# Minibinder substitutions against an S24 family peptidase

The target, an S24 family peptidase from Hyphomicrobiales (possibly one domain of it): MRTDQATLRRWLAEQLEERGHGAKKALADHLGVRSDAITRMINEDPNKENREIRWEEVPKIAAFFRTDPPVALPSLAPQGLKIPLISWVSAGAMQTPEAVHEIEDAEKLDDPGLDPSGEWVALTVVGDSMDRISPPDSIIFVNLRDQRLVANACYVIVDAETGEATYKRWRPSPERWEPVSTNPIHEPIFVRQGRAPRVIGRVRKSVLGM

The starting design, a 63-residue minibinder: MTVRIGPRYVDVAFELEDARGRPRIVPRRYPAAAFDGMTDDDIRAYLASLGEVINDALYEATR

Here is the predicted structure of the unmutated complex.
Amino acid sequence: MRTDQATLRRWLAEQLEERGHGAKKALADHLGVRSDAITRMINEDPNKENREIRWEEVPKIAAFFRTDPPVALPSLAPQGLKIPLISWVSAGAMQTPEAVHEIEDAEKLDDPGLDPSGEWVALTVVGDSMDRISPPDSIIFVNLRDQRLVANACYVIVDAETGEATYKRWRPSPERWEPVSTNPIHEPIFVRQGRAPRVIGRVRKSVLGM
Amino acid sequence: MTVRIGPRYVDVAFELEDARGRPRIVPRRYPAAAFDGMTDDDIRAYLASLGEVINDALYEATR
Repeated sequence: MRTDQATLRRWLAEQLEERGHGAKKALADHLGVRSDAITRMINEDPNKENREIRWEEVPKIAAFFRTDPPVALPSLAPQGLKIPLISWVSAGAMQTPEAVHEIEDAEKLDDPGLDPSGEWVALTVVGDSMDRISPPDSIIFVNLRDQRLVANACYVIVDAETGEATYKRWRPSPERWEPVSTNPIHEPIFVRQGRAPRVIGRVRKSVLGM
Repeated sequence: MTVRIGPRYVDVAFELEDARGRPRIVPRRYPAAAFDGMTDDDIRAYLASLGEVINDALYEATR
């Protein structure tokens, strides 16, 4: 099938044209090939030499131009990650089949520049227990792989007493999960008798749409 | 890099290294349909290259 090559060639030609002078040389350097190889990659004249665009070159070309390749091929640029926006119920019960299904079907948010080595979910903040950092309706981004407790860092946890997922700041001395709120009704959760809350992950970004 | 090519999904675990030399595992799941028309070898070559791109981003993010 030559349809995929023609599509790739047109895409590459468009990207080179948009970038302008010197783009072929820069891309060639990026790929580790000679500049005349780039010319042959975009050549659609049947009377001239052409060169196939290899599959292993496509992610690197896409990264160079900071764009998606044609068709639904996976890439890092410009989107990077697609972050599921999940419910607080799903966050508290991620191991259940219902939560797994909901997360797979969840709305996906654009990546706000997150560490790609993380495993990310997003939640919408409800209530005001963290409103000095994340007002209600803020979107918080949680790294599920980041479970190390760092003083003053923020986490989504499952409260051992209520079984509910919640958003708090961890403090040592004494060890506690505290609200960061304008509303004084909210109480810290103290660690006692080894029944510490279960950490879901560390909140690394908070975004408020106005 | 560990790759499993299934009928509905292609699962990959990128085995990366950050700027400080620390190992990082980056798991990804892609719809198998995204790779229609590619051989298994093509898919593996594509994903190996994508892993290098992701590693470059991780390296810059951890510098």

In the starting complex, the binder's helix lies across a largely hydrophobic target patch made of W55, V58, P59, A63 and the L73 to L76 loop, bordered by E56 and K60. The binder's third strand runs beside the target's D115 to S117 loop. All structures and outcomes here are computed predictions, untested by experiment. Each step modifies the incumbent, the best design so far.

## The third strand and the following loop

Step 1 substitutes R to K at position 24, which is expected to leave the complex about as strong as before. The binder's arginine forms a salt bridge with target D115 and a hydrogen bond to S117. Lysine only rests against S117, while binder I54 gains contact with target L76, perhaps compensating. The starting design remains the incumbent.

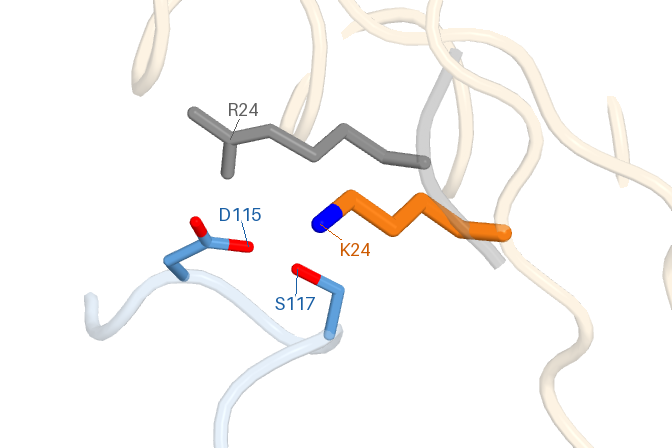
R to K at position 24 beside target D115 and S117, with the old side chain gray, the new one orange and target residues blue. Dashes in these pictures mark polar contacts in a single prediction; the text follows the consensus of the predictions, so the two can differ.

Step 2 is F to V at position 35, and the likely effect is that predicted binding gets much weaker. In the binder's loop, F35 lies against target P74; with valine, no reliable bound arrangement emerges. The shorter side chain may be unable to fill the ring's place. F35 stays.

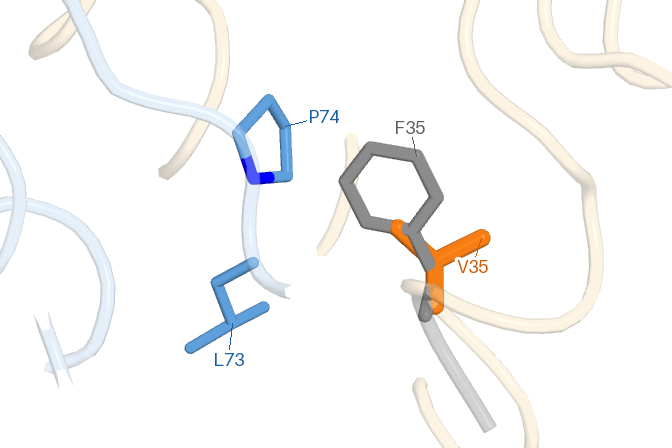
F to V at position 35, overlaid on the earlier pose, with target L73 and P74.

## The helix and its neighboring strands

Step 3 combines Y to A at position 9, F to Y at 35, A to I at 45 and S to V at 49. What these produce is much weaker predicted binding, and they are dropped. Binder Y9, on the second strand, has no stable target contact, F35 meets target P74, and binder A45 and S49 lie against target E56. Valine cannot make serine's hydrogen bond to the E56 backbone, but the variant cannot be placed reliably and no single cause is isolated.

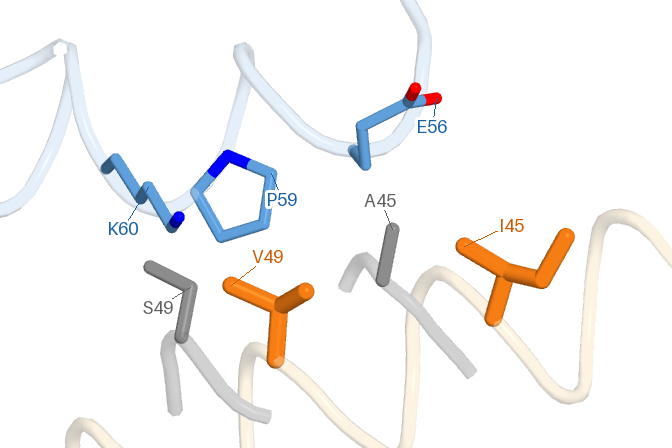
S to V at position 49 and A to I at position 45, with target E56, P59 and K60.

Step 4 is A to P at position 45, and the model suggests that it leaves affinity lower than before. Both residues contact target E56, but the binder shifts. Proline lacks the backbone NH that a helix uses for hydrogen bonding, so distortion is a plausible cause. A45 stays.

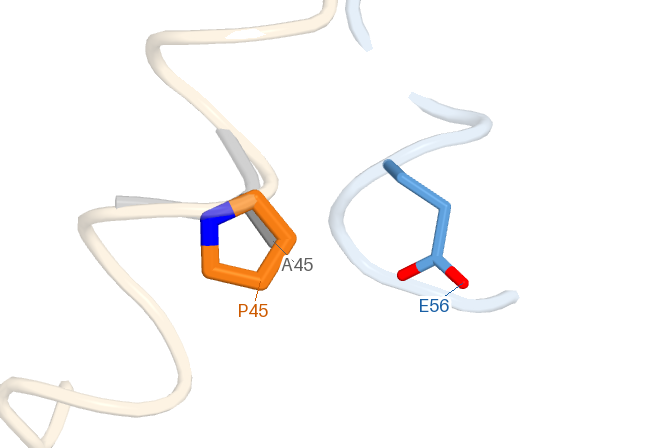
A to P at position 45 beside target E56, with the old binder overlaid on the new pose.

Step 5 makes R to F at position 24, D to L at 42, S to K at 49 and E to F at 52. As a result, predicted affinity decreases sharply. The original residues contact target D115, W55, E56 and K60, respectively, and the variant has no dependable docking position. Losing the salt bridges to D115 and K60 may contribute, though the effects cannot be separated. The incumbent stands.

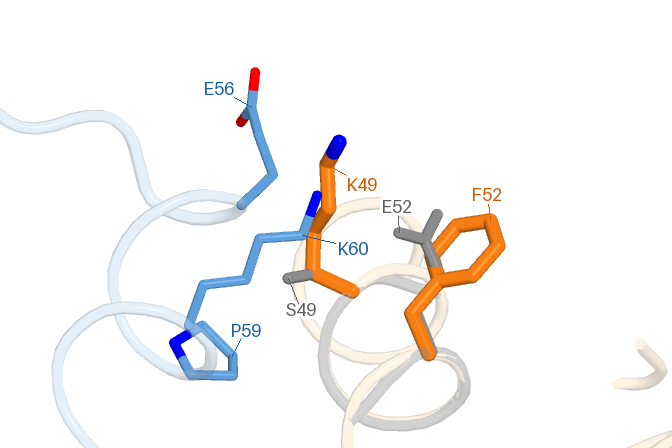
S to K at position 49 and E to F at position 52, overlaid on the earlier pose, with target E56, P59 and K60.

Step 6, P to S at position 27: a probable improvement on the target. Proline in the binder's third strand touches target R145, whereas serine has no lasting contact, so contacts do not explain the gain. Serine restores a backbone NH and may suit a strand better. This variant becomes the incumbent.

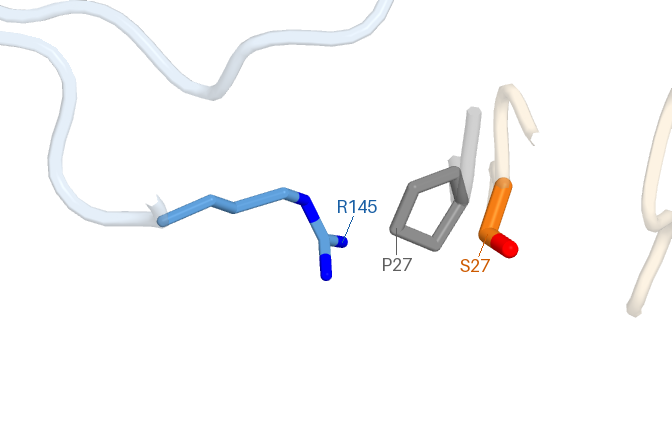
P to S at position 27, with target R145.

Step 7 combines V to S at position 26, R to L at 28, V to L at 53 and A to I at 61. Note that the set is expected to weaken the complex greatly. Binder L53 keeps valine's target partners, P59, K60, A63 and L76, but the pose moves. Binder position 26 trades packing against target P116 and S117 for a glancing contact with L81, position 28 loses its hydrogen bond to the P116 backbone, and position 61 leaves target D115. Release of that target loop may explain the loss, and nothing is kept.

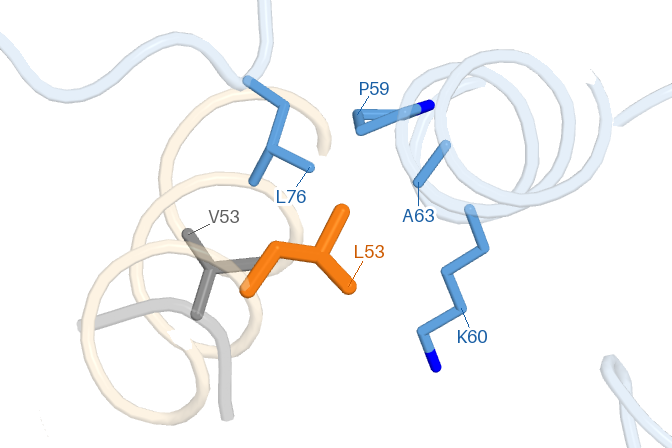
V to L at position 53, with target P59, K60, A63 and L76.

## The ends and middle of the helix

Step 8 is D to V at position 42, and the likely effect is that predicted binding gets much weaker. Valine still lies against target W55 but cannot make aspartate's hydrogen bond to it. The binder moves: its F35 and M38 reach target L73, while its R24, V26 and R28 lose contacts with target P116 or S117. Aspartate seems to help set the orientation of the whole binder, and it stays.

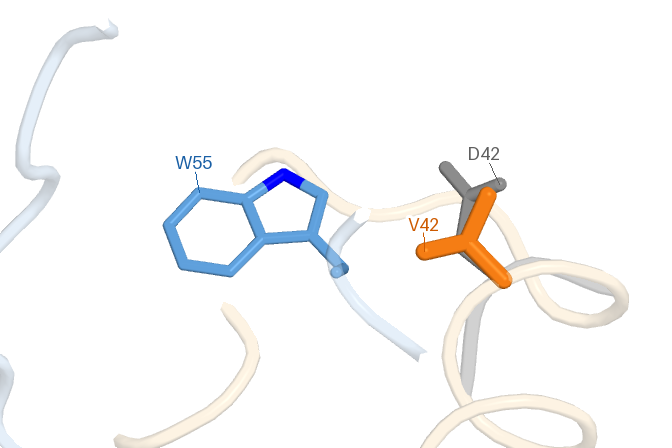
D to V at position 42 beside target W55, with the old binder overlaid on the new pose.

Step 9 is A to N at position 61, and what it produces is essentially unaltered predicted binding. Alanine, near the end of the binder's helix, rests on target D115, while asparagine only grazes target G113, L114 and P116. The alanine contact probably contributes little. The incumbent is retained.

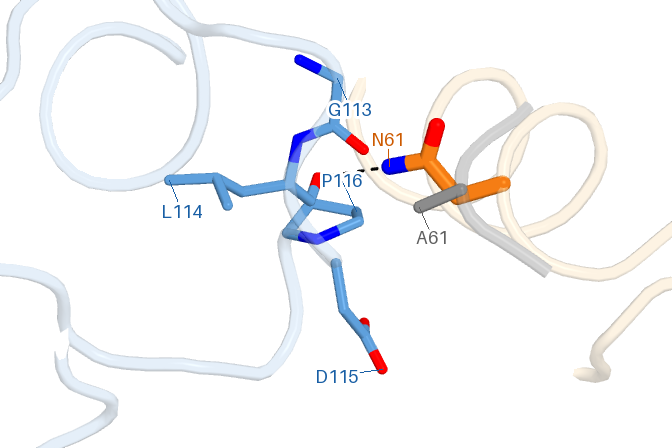
A to N at position 61, with target G113, L114, D115 and P116.

Step 10 is S to G at position 49, and the model suggests that it leaves affinity higher than before. Glycine gives up serine's hydrogen bond to the target E56 backbone and only brushes E56, P59 and K60. Meanwhile, binder F35 gains packing against target L73, and binder E52 against target K60. Although glycine usually destabilizes helices, removing the side chain may let its neighbors settle closer. G49 is carried forward.

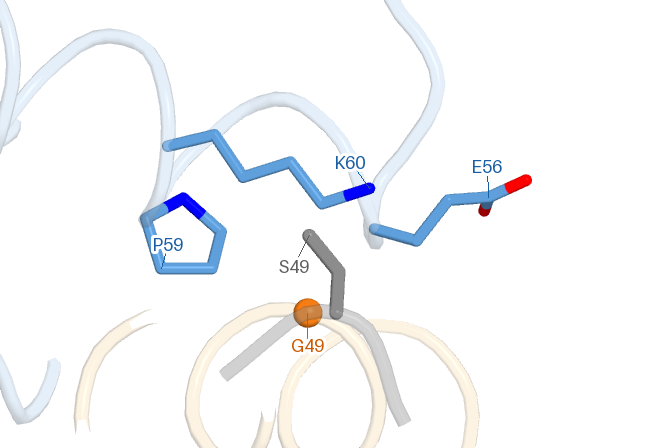
S to G at position 49, with target E56, P59 and K60.

## The third strand and the helix face

Step 11 makes R to D at position 29, and predicted affinity roughly holds. Neither side chain at this strand position keeps in contact with the target, which probably explains why reversing the charge matters so little in this pose. The substitution is not adopted.

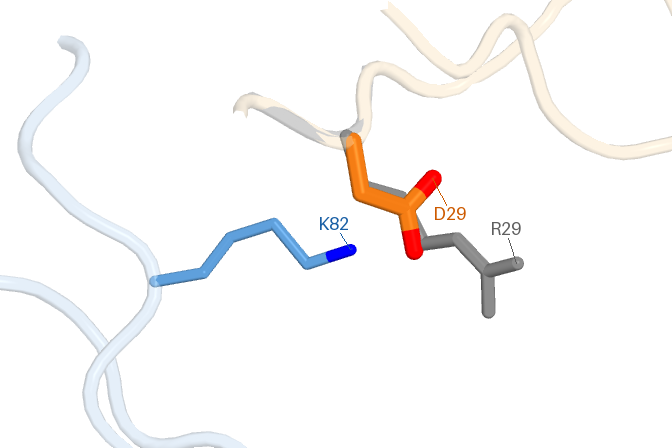
R to D at position 29, with target K82 and the old binder overlaid on the new pose.

Step 12 combines A to H at position 34, Y to A at 46, E to Q at 52 and A to G at 61: a probable impairment, and a large one. No trustworthy complex emerges. In the incumbent, binder A34 and A61 only skim the target, while E52 forms a salt bridge with target K60. Binder Y46 nestles among target W55, V58, P59, L73 and P74 and hydrogen bonds to the P74 backbone. Removing its ring is the leading suspect, though it is not tested alone. The set is discarded.

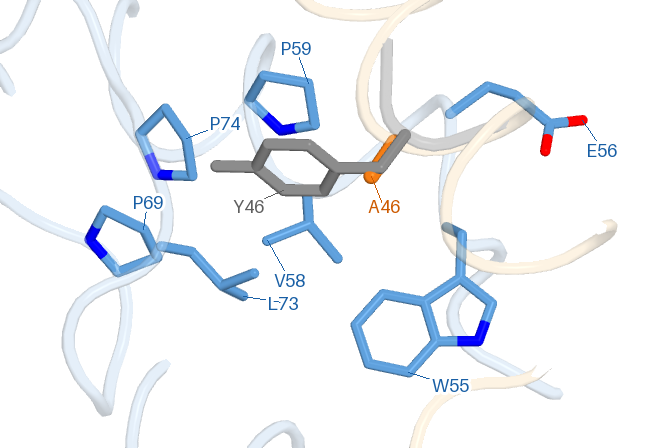
Y to A at position 46, overlaid on the earlier pose, with target residues including W55, V58, P59, L73 and P74.

Step 13, V to M at position 26, is expected to leave the strength of the complex about unchanged. Valine contacts target P116 and S117, and methionine only S117. Binder R28 gains a hydrogen bond to the target G118 backbone but also approaches the like-charged target R145, so gains and losses may cancel. V26 stays.

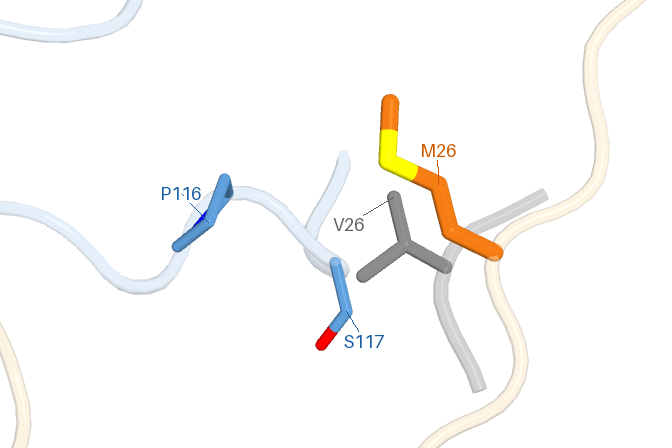
V to M at position 26, with target P116 and S117.

Step 14 makes R to N at position 24, G to R at 49, E to Y at 52 and I to M at 54. The likely effect is that predicted binding gets far weaker, and the model finds no convincing placement. The set removes the binder charges that pair with target D115 and K60, alters a residue touching target P116, and puts a long positive side chain near K60, where glycine takes little room. Any of these could contribute. The incumbent stands.

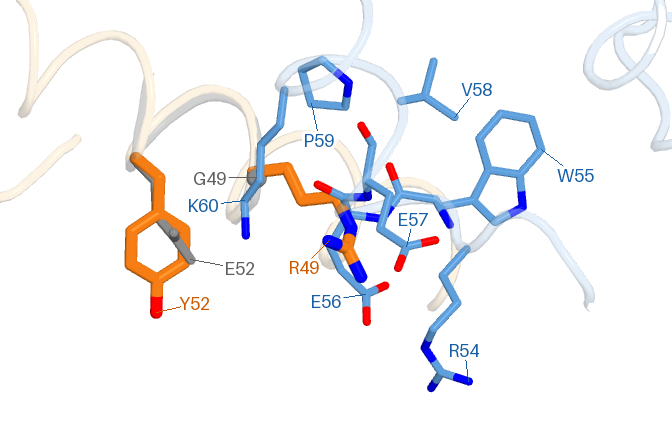
G to R at position 49 and E to Y at position 52, overlaid on the earlier pose, with target R54 through K60.

Step 15 combines R to V at position 24, R to Y at 28, R to D at 29 and A to Q at 34. What these produce is tighter predicted binding, in a shifted pose. Binder position 24 leaves target D115 and S117 to lie against K205 and V207. Binder Y28 hydrogen bonds to the backbone of target G113, where arginine uses that of P116. Binder D29 forms salt bridges with target R148 and R204, and binder Q34 turns a light touch on target P74 into packing.

Elsewhere, binder R22 meets target V207, and binder P23 makes a backbone hydrogen bond with target L208. Binder V26 leaves target S117, and binder I54 and L58 leave target P116. Removing three arginines may help the strand approach this positively charged surface. D29 alone makes little difference in step 11, so its salt bridges appear to depend on the accompanying changes. All four are carried forward.

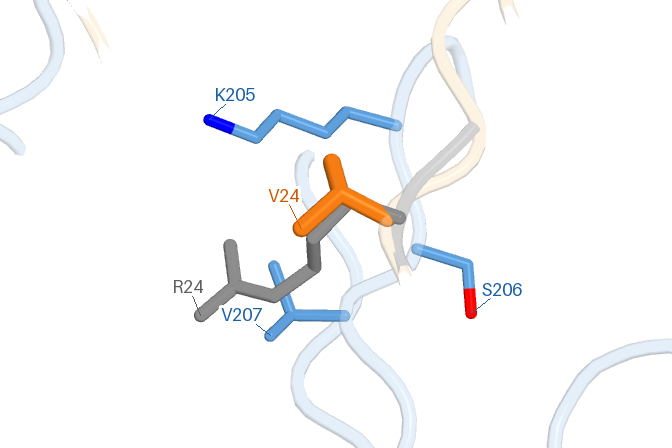
R to V at position 24, with target K205, S206 and V207 and the old binder overlaid on the new pose.

Step 16 is D to N at position 42, and the model suggests that it leaves affinity lower than before. Asparagine keeps both the packing and the hydrogen bond with target W55, so contacts do not account for the drop. Taken with step 8, this hints that the negative charge matters, perhaps by strengthening that bond or stabilizing the start of the helix. D42 stays.

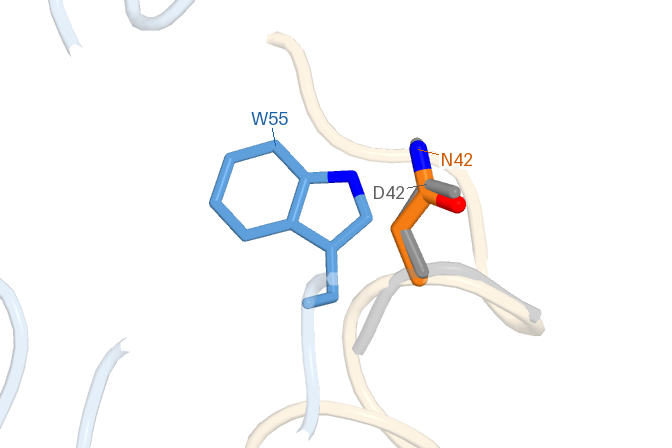
D to N at position 42, with target W55.

## The whole interface

The best design carries the substitutions of steps 6, 10 and 15 and is predicted to bind far better than the start: MTVRIGPRYVDVAFELEDARGRPVIVSYDYPAAQFDGMTDDDIRAYLAGLGEVINDALYEATR

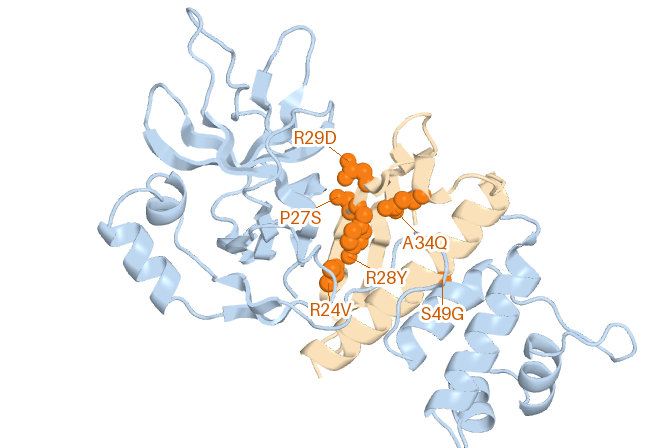
The final complex, with the target pale blue, the binder pale orange and side chains that differ from the start as orange spheres.

On the target's hydrophobic patch, the predictions favor aromatic binder residues at 35 and 46, supported by nonpolar M38, L50 and V53. At its edges they favor acidic side chains, with binder D42 against target W55 and binder E52 paired with target K60. Glycine is preferred to serine at binder position 49, and larger residues there appear only in combinations that fare badly.

Along the third strand, the predictions favor backbone pairing of binder P23, I25 and S27 with target L208, S206 and R204. The side chains favored as a group are a small hydrophobe at 24, tyrosine at 28, an acid at 29 facing target R148 and R204, and glutamine at 34 in the following loop. The predictions argue against proline at binder position 27 or 45, shrinking F35 to valine, and replacing D42 with a neutral residue, even one of nearly the same shape.